The target is diadenosine tetraphosphate hydrolase from Bacteroidota: MITKFDTIEQLANGSPRQRHAYHTLQQHQIMEILTPFDPILAGTVPINIDIESSDLDIICAYQNGRDFQEYLKLHFSGFHQFQLKERFVHNESSVIANFVINDWPIEIFGQIKPSRTQAAVIHMYVEYNLLSIHGEQFRQHIIQLKKQGLKTEPAFAQALGIKGDPYLELLKLYPA

The starting design is a 64-residue minibinder: MFFKKKELGELFKKLYLWNVEEFGFSSPESLEKMAKRYKKVFGDPEIKKEIEKEFEKAVKILKQ

Here is the predicted structure of the unmutated complex.
Amino acid sequence: MITKFDTIEQLANGSPRQRHAYHTLQQHQIMEILTPFDPILAGTVPINIDIESSDLDIICAYQNGRDFQEYLKLHFSGFHQFQLKERFVHNESSVIANFVINDWPIEIFGQIKPSRTQAAVIHMYVEYNLLSIHGEQFRQHIIQLKKQGLKTEPAFAQALGIKGDPYLELLKLYPA
Amino acid sequence: MFFKKKELGELFKKLYLWNVEEFGFSSPESLEKMAKRYKKVFGDPEIKKEIEKEFEKAVKILKQ
């Protein structure tokens, strides 16, 4: 089981942007507040392929969507541009909160299933492994594609020659 | 495409074996399941052949 991303502590010693993200989340105790919901910081910042427009994506697992929504309102509704919504797709409900701290767009995304089984976390695991197996040239290639306007999963799919839906196809690369 | 077709087999074998240490599984069945999954991601016969070749090598190493 990949445990490297179970905490954000490694961001404290990373790139300037990773350190800034760490201090932003720590200043407001964001991950600590979310502890009841097994939060995992996913996305591009933890794996060092973020660009200036990148956000902070926090994946959560809840037992009750209404309770989770009220919890998010209680703790986060005072932040700039706070929005909360529920989506229901393919018999899966998700709760999404968005807000801004220190110019970081933050998204909290929750589902009833365990955080480590959620697509965003699995995408990060696959992408981390691909980056770790290959050198700096591959990482820079992904960053350049993202600067040209591709989202992360499309960028990896293009680099690997994968056709079809990048968000579905990359999940197939996960061993479990 | 950043990678040449022959490089993809080796890349995905390395990806899988690295994750074996994380997940603690290395049976011939699990390797065959992953090879089938990786081959479905690519339709190109040459890439499929490279993936199969590298995963068969990995099975032999793991059985030693």

The site combines a helical face of the target, including Asn129, Ile133, His134 and Phe138, with a nonpolar patch around Leu160 and Ile162 and the tail from Lys172 to Ala176. Below, residues numbered above 100 are the target's, and the rest are the binder's unless stated. All structures and binding effects here are computed, and none are measured.

The first step tries Phe23 to Trp, and predicted binding rises. In helix 1, Phe23 lies against the target's Met1, Tyr174 and Pro175. Trp instead meets the target's Ile2 and hydrogen bonds to Asn129, as Trp18 now does too. Those new bonds may explain the gain, and Trp23 carries forward.

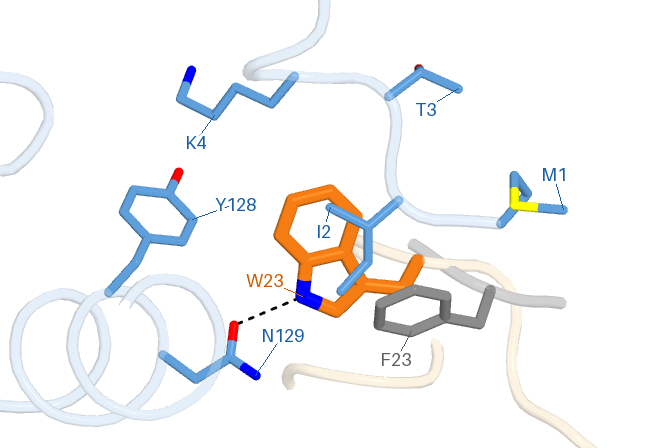
Phe23 to Trp, with the old side chain in gray laid onto the new pose, the new one in orange, and target Met1, Ile2, Thr3, Lys4, Tyr128 and Asn129 in blue. These views use one predicted model apiece and draw its polar contacts as dashes; the description keeps to bonds found in a majority of the models.

A variant combining Phe12 to Met, Trp18 to Lys and Lys39 to Leu is predicted to bind more favorably than the running best. Met12 grazes Leu130, Leu160 and Leu173, where Phe12 had no lasting contact. Lys18 stays against Asn129 and Ile133 but gives up Tyr128, Ser132 and the hydrogen bond, while position 39 remains off the interface.

Nearby, Trp23 loses its new contacts, but Leu15 reaches Leu173, Asn19 bonds to that residue's backbone, and Glu22 makes a backbone bond with the target's Met1. Helix 1 may be settling in better, though no single mutation can take the credit. All three are kept.

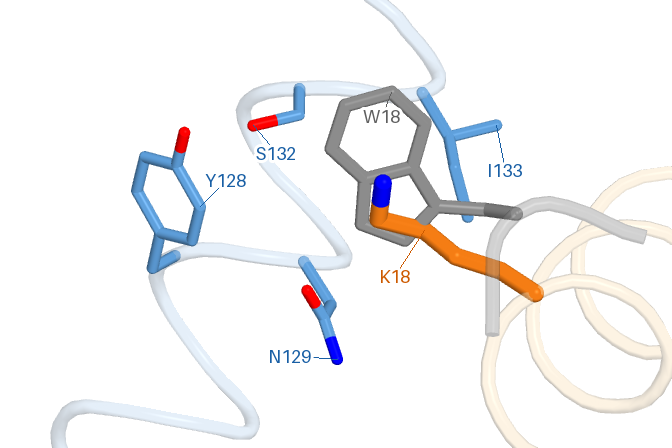
Trp18 to Lys, with target Tyr128, Asn129, Ser132 and Ile133.

Changing Phe2 to Leu, Phe3 to Asn and Lys18 to Asn greatly weakens predicted affinity. In the running best, the two rings in the opening loop cover His134, Gln137, Phe138, His141, Ala159 and Leu160. The variant cannot be placed reliably, so its contacts are unknown, but losing that aromatic cover is a plausible cause.

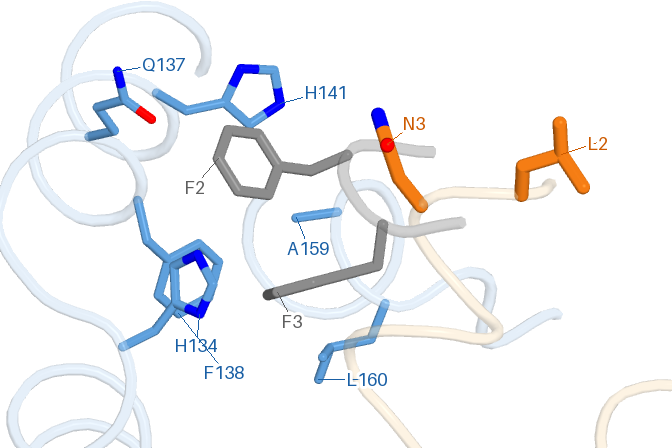
Phe2 to Leu and Phe3 to Asn, overlaid on the earlier pose by target His134, Phe138, His141 and Leu160.

The next step tries Phe3 to Gln, Leu11 to Ile and Asn19 to Asp, and modelled binding drops sharply. No dependable pose emerges. Gln makes a nonpolar contact residue polar, Ile reshapes the side chain resting on Leu130 and Ile133, and Asp lacks the amide that can donate a hydrogen bond to the Leu173 backbone. Any of these could hurt.

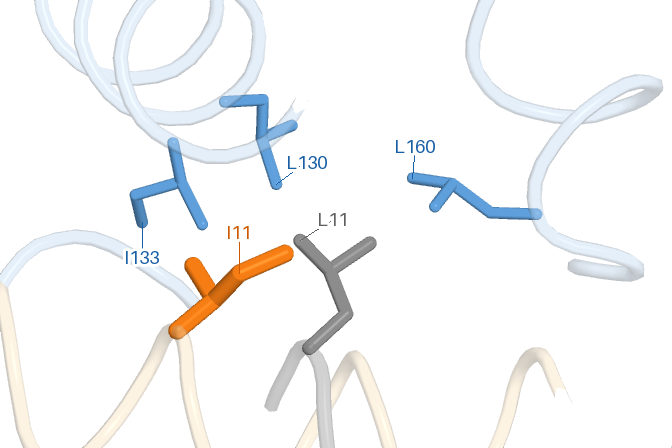
Leu11 to Ile, overlaid on the earlier pose by target Leu130, Ile133 and Leu160.

In simulations, the Phe42 to Tyr variant is predicted to bind far less favorably than the running best. Phe42, in the loop after helix 2, rests against Ile162, and with Tyr the binder's position becomes uncertain. The only addition is a hydroxyl, which may be hard to accommodate beside this nonpolar patch.

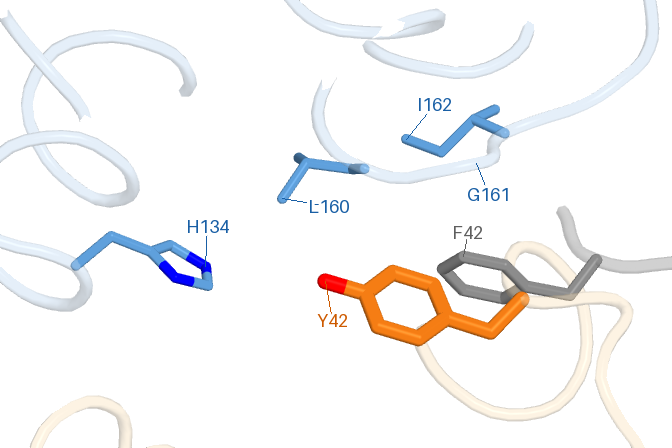
Phe42 to Tyr, with target His134, Leu160, Gly161 and Ile162.

Together, Phe3 to Asn, Lys14 to Glu and Asn19 to His cut predicted affinity severely. The original residues touch the Phe138 region, Ile133, and Asn129 and the tail, respectively. With no trustworthy pose for the variant, the lost ring and disturbed Asn19 hydrogen bonds are only suspects.

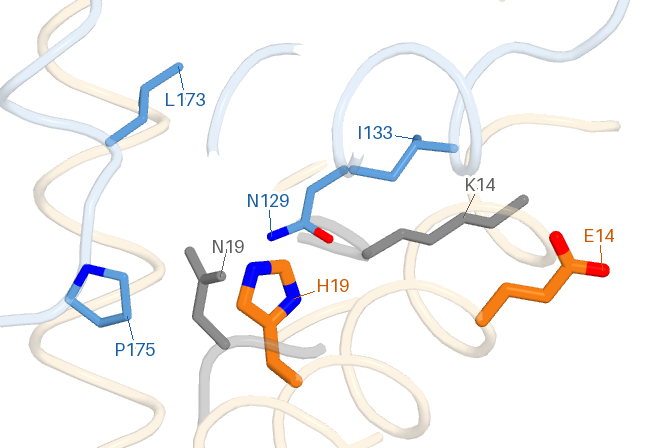
Asn19 to His and Lys14 to Glu, with target Asn129, Ile133, Leu173 and Pro175.

With Lys18 to Asn and Arg37 to Lys, computed binding falls steeply. Arg37, in helix 2, hydrogen bonds to the backbone of Lys172, Tyr174 and Pro175. Lys keeps the charge but lacks the broad guanidinium group suited to bridging them, and Asn18 may be too short to lie along Ile133. The pose is too uncertain to tell which matters.

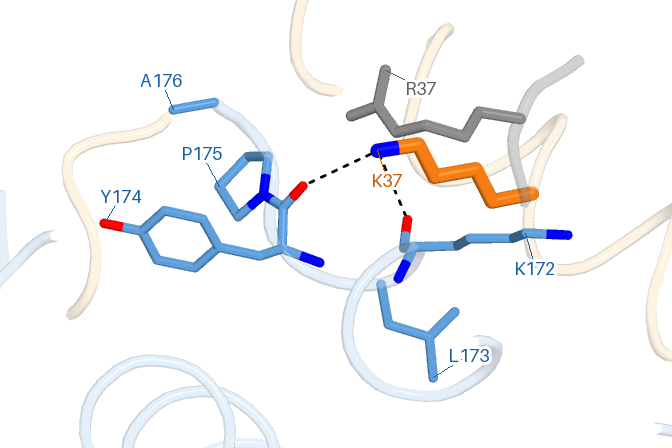
Arg37 to Lys, with target Lys172 through Ala176.

The Lys40 to Met variant is expected to bind much less favorably than the running best. Lys40, in helix 2, only brushes Glu169, yet the variant has no well-defined placement. Losing a positive charge near that acid might matter, but so light a contact hardly explains the size of the drop.

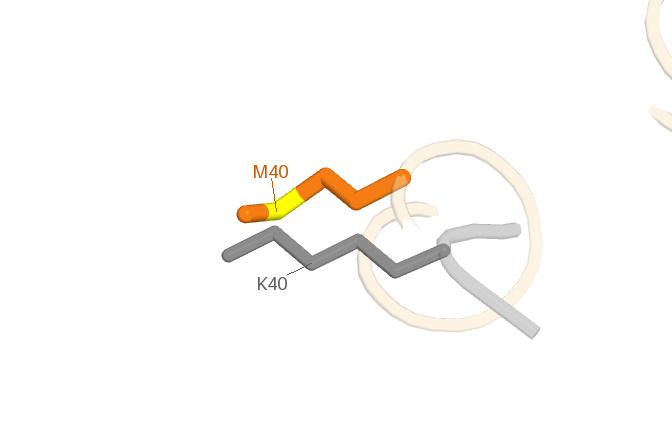
Lys40 to Met, overlaid on the earlier pose, with no target residue close enough to draw.

Pairing Met12 to Ile with Trp23 to Val improves predicted affinity. Ile12 gives up the faint contacts of Met, and Val23 keeps Pro175 while letting go of the target's Met1 and Tyr174. Tyr38 newly leans on Lys172. A smaller residue at 23 may let the tail seat better, but the two mutations are not tested apart. Both join the running best.

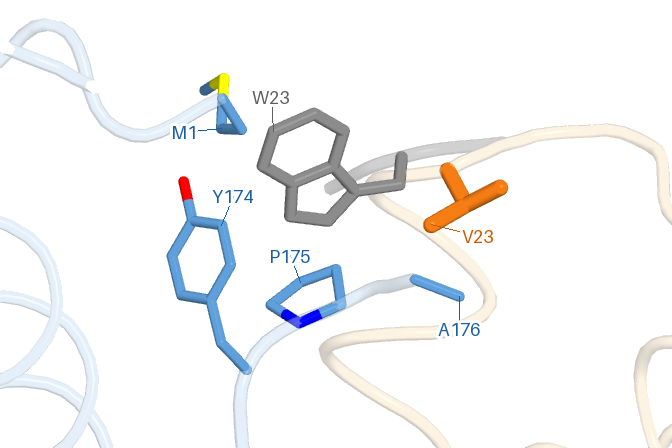
Trp23 to Val, with target Met1, Tyr174, Pro175 and Ala176.

Next come Phe3 to Thr and Arg37 to Phe, and modelled binding drops a long way. The complex is left unresolved. Thr probably cannot span His134, Phe138 and Leu160 as the ring does, and a Phe side chain at 37 cannot hydrogen bond to the tail.

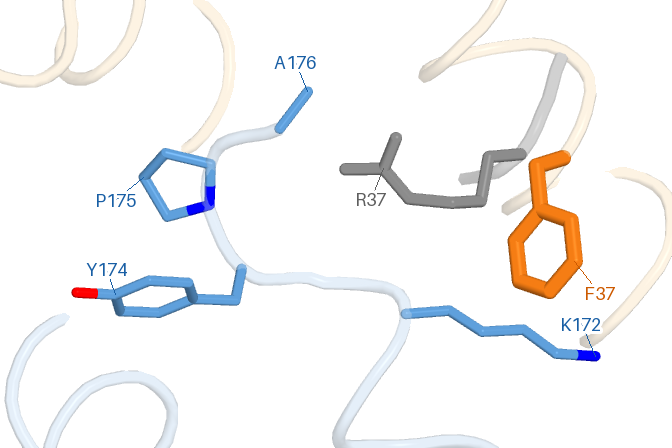
Arg37 to Phe, overlaid on the earlier pose by target Lys172, Tyr174, Pro175 and Ala176.

A variant with Val23 to Phe and Lys40 to Glu is predicted to bind far less favorably than the running best. Phe returns bulk to the spot beside Pro175, and Glu puts a negative charge near Glu169. Repulsion is a reasonable guess, though there is no reliable pose to check it against.

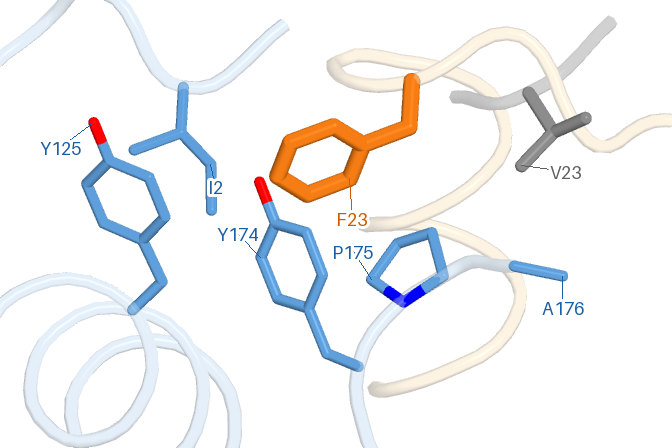
Val23 to Phe, overlaid on the earlier pose by target Ile2, Tyr125, Tyr174, Pro175 and Ala176.

Combining Val23 to Phe with Ile61 to Lys weakens predicted affinity. Phe23 touches Tyr174 as well as Pro175, and Phe25 also reaches Pro175, so lost contacts do not explain it. Position 61, in helix 3, is off the interface either way, though Lys could unsettle the binder's fold. The milder loss suggests that Glu40 contributed to the previous result.

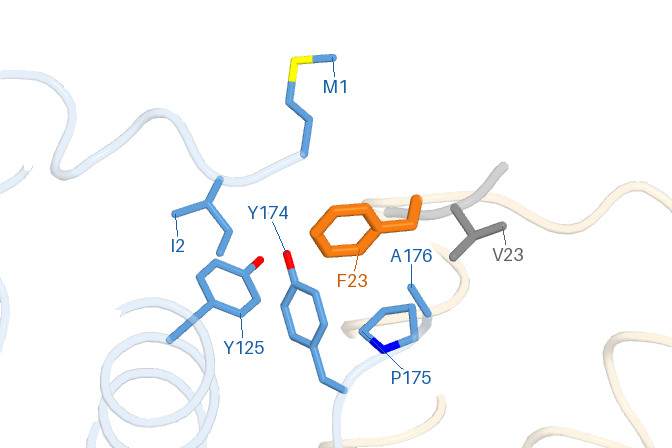
Val23 to Phe, with target Met1, Ile2, Tyr125, Tyr174, Pro175 and Ala176.

This step tries Val20 to Phe, Arg37 to Lys and Tyr38 to Phe, and computed binding plunges. Val20 has no regular partner on the target, whereas Arg37 and Tyr38 both hydrogen bond to the tail's backbone. The variant's placement is unclear, but removing the guanidinium and the hydroxyl plausibly loosens that hold.

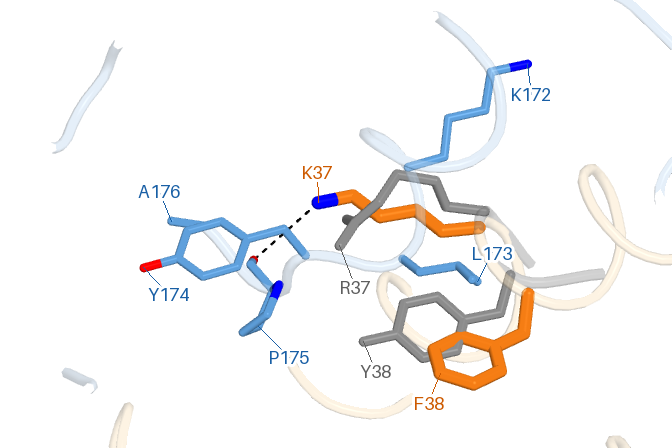
Arg37 to Lys and Tyr38 to Phe, with target Lys172 through Ala176.

Simulated with Tyr16 to Phe and Phe42 to Ile, the design is expected to bind much less favorably than the running best. Position 16 has no lasting contact before or after, while Ile42 loses Ile162. The binder shifts, pulling its own Met1 off Leu160 and Gly161, and Phe2 off Gln137. The ring at 42 may help set the binder's orientation.

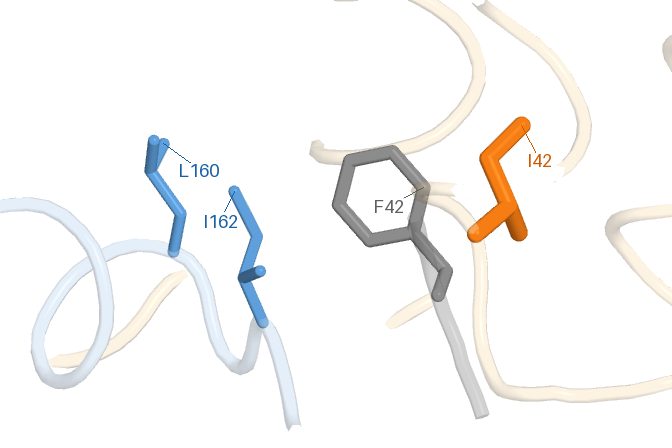
Phe42 to Ile, with target Leu160 and Ile162.

Changing Phe3 to Val, Leu11 to Val and Leu15 to Phe greatly lowers expected affinity. Between them, the leucines cover Leu130, Ile133 and Leu173. The valines may leave gaps while Phe15 crowds its neighbors, although the modelled pose is too doubtful to show it.

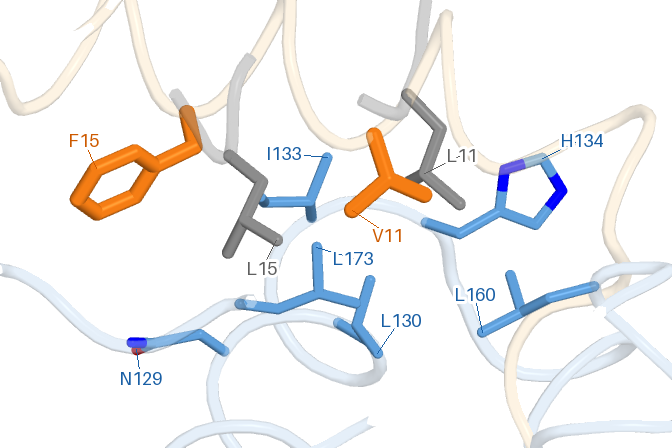
Leu15 to Phe and Leu11 to Val, overlaid on the earlier pose by target Asn129, Leu130, Ile133, His134, Leu160 and Leu173.

With Ser30 to Glu, predicted binding holds about steady. Neither side chain at this helix 2 position keeps contact with the target, which probably explains why the charge is tolerated. The running best retains Ser30.

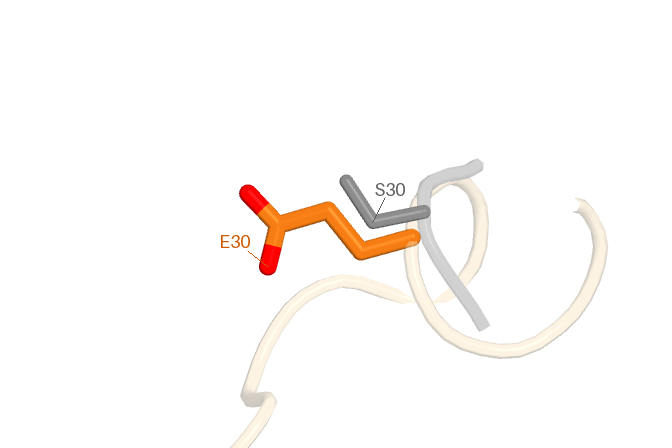
Ser30 to Glu, with no target residue near enough to draw.

In simulations, the variant with Leu15 to Met and Glu22 to Arg is predicted to bind far less favorably than the running best. Leu15 sits against Ile133 and Leu173, while Glu22 skims the target's Met1, Ile2 and Pro175. A more flexible side chain at 15 or the reversed charge at 22 could be responsible, and no firm pose separates them.

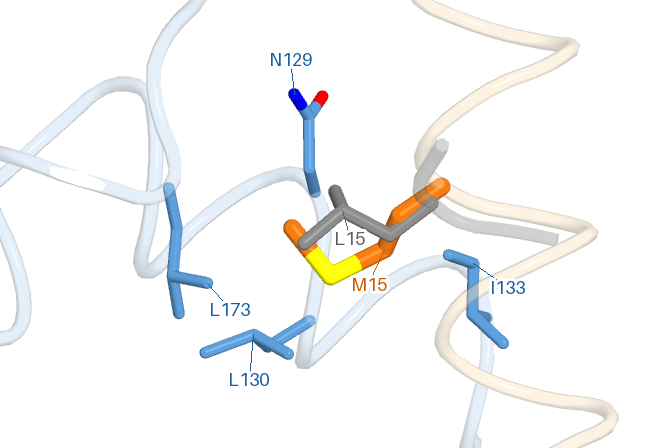
Leu15 to Met, with target Asn129, Leu130, Ile133 and Leu173.

The best design overall carries Phe12 to Ile, Trp18 to Lys, Phe23 to Val and Lys39 to Leu. It is predicted to bind far better than the start, with a confidently modelled interface.

Its sequence is: MFFKKKELGELIKKLYLKNVEEVGFSSPESLEKMAKRYLKVFGDPEIKKEIEKEFEKAVKILKQ

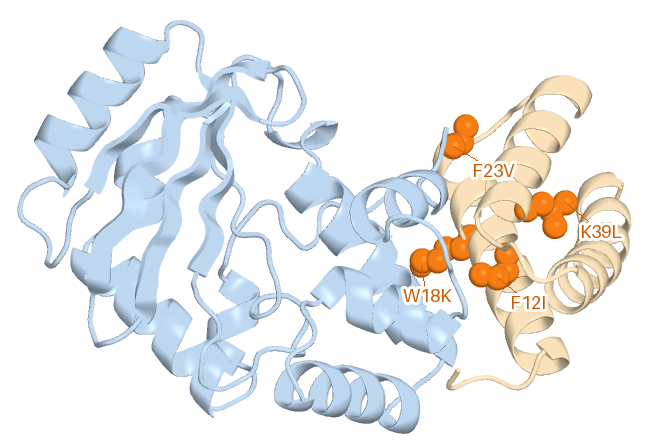
The final complex, with the target pale blue, the binder pale orange and side chains that differ from the start as orange spheres.

The predictions favor a binder that fits this target's nonpolar patches and hydrogen bonds to its tail. That means aromatic Phe2 and Phe3 around Phe138, Leu11 and Leu15 along Ile133, and Val41 and Phe42 against Ile162. The side chains of Asn19, Arg37 and Tyr38 suit the exposed backbone from Lys172 to Tyr174. The gains come with changes around this core, ending with Ile12, Lys18 beside Asn129 and Ile133, and a compact Val23 on Pro175.

The clearest things to avoid are Tyr at 42 and Met in place of Lys40, since each alone sharply lowers predicted binding. Every variant that replaces Phe3, Leu11, Leu15, Asn19 or Arg37 also fares badly, though always alongside other mutations. The predictions therefore favor keeping those residues, with caution even about swaps as mild as Arg to Lys.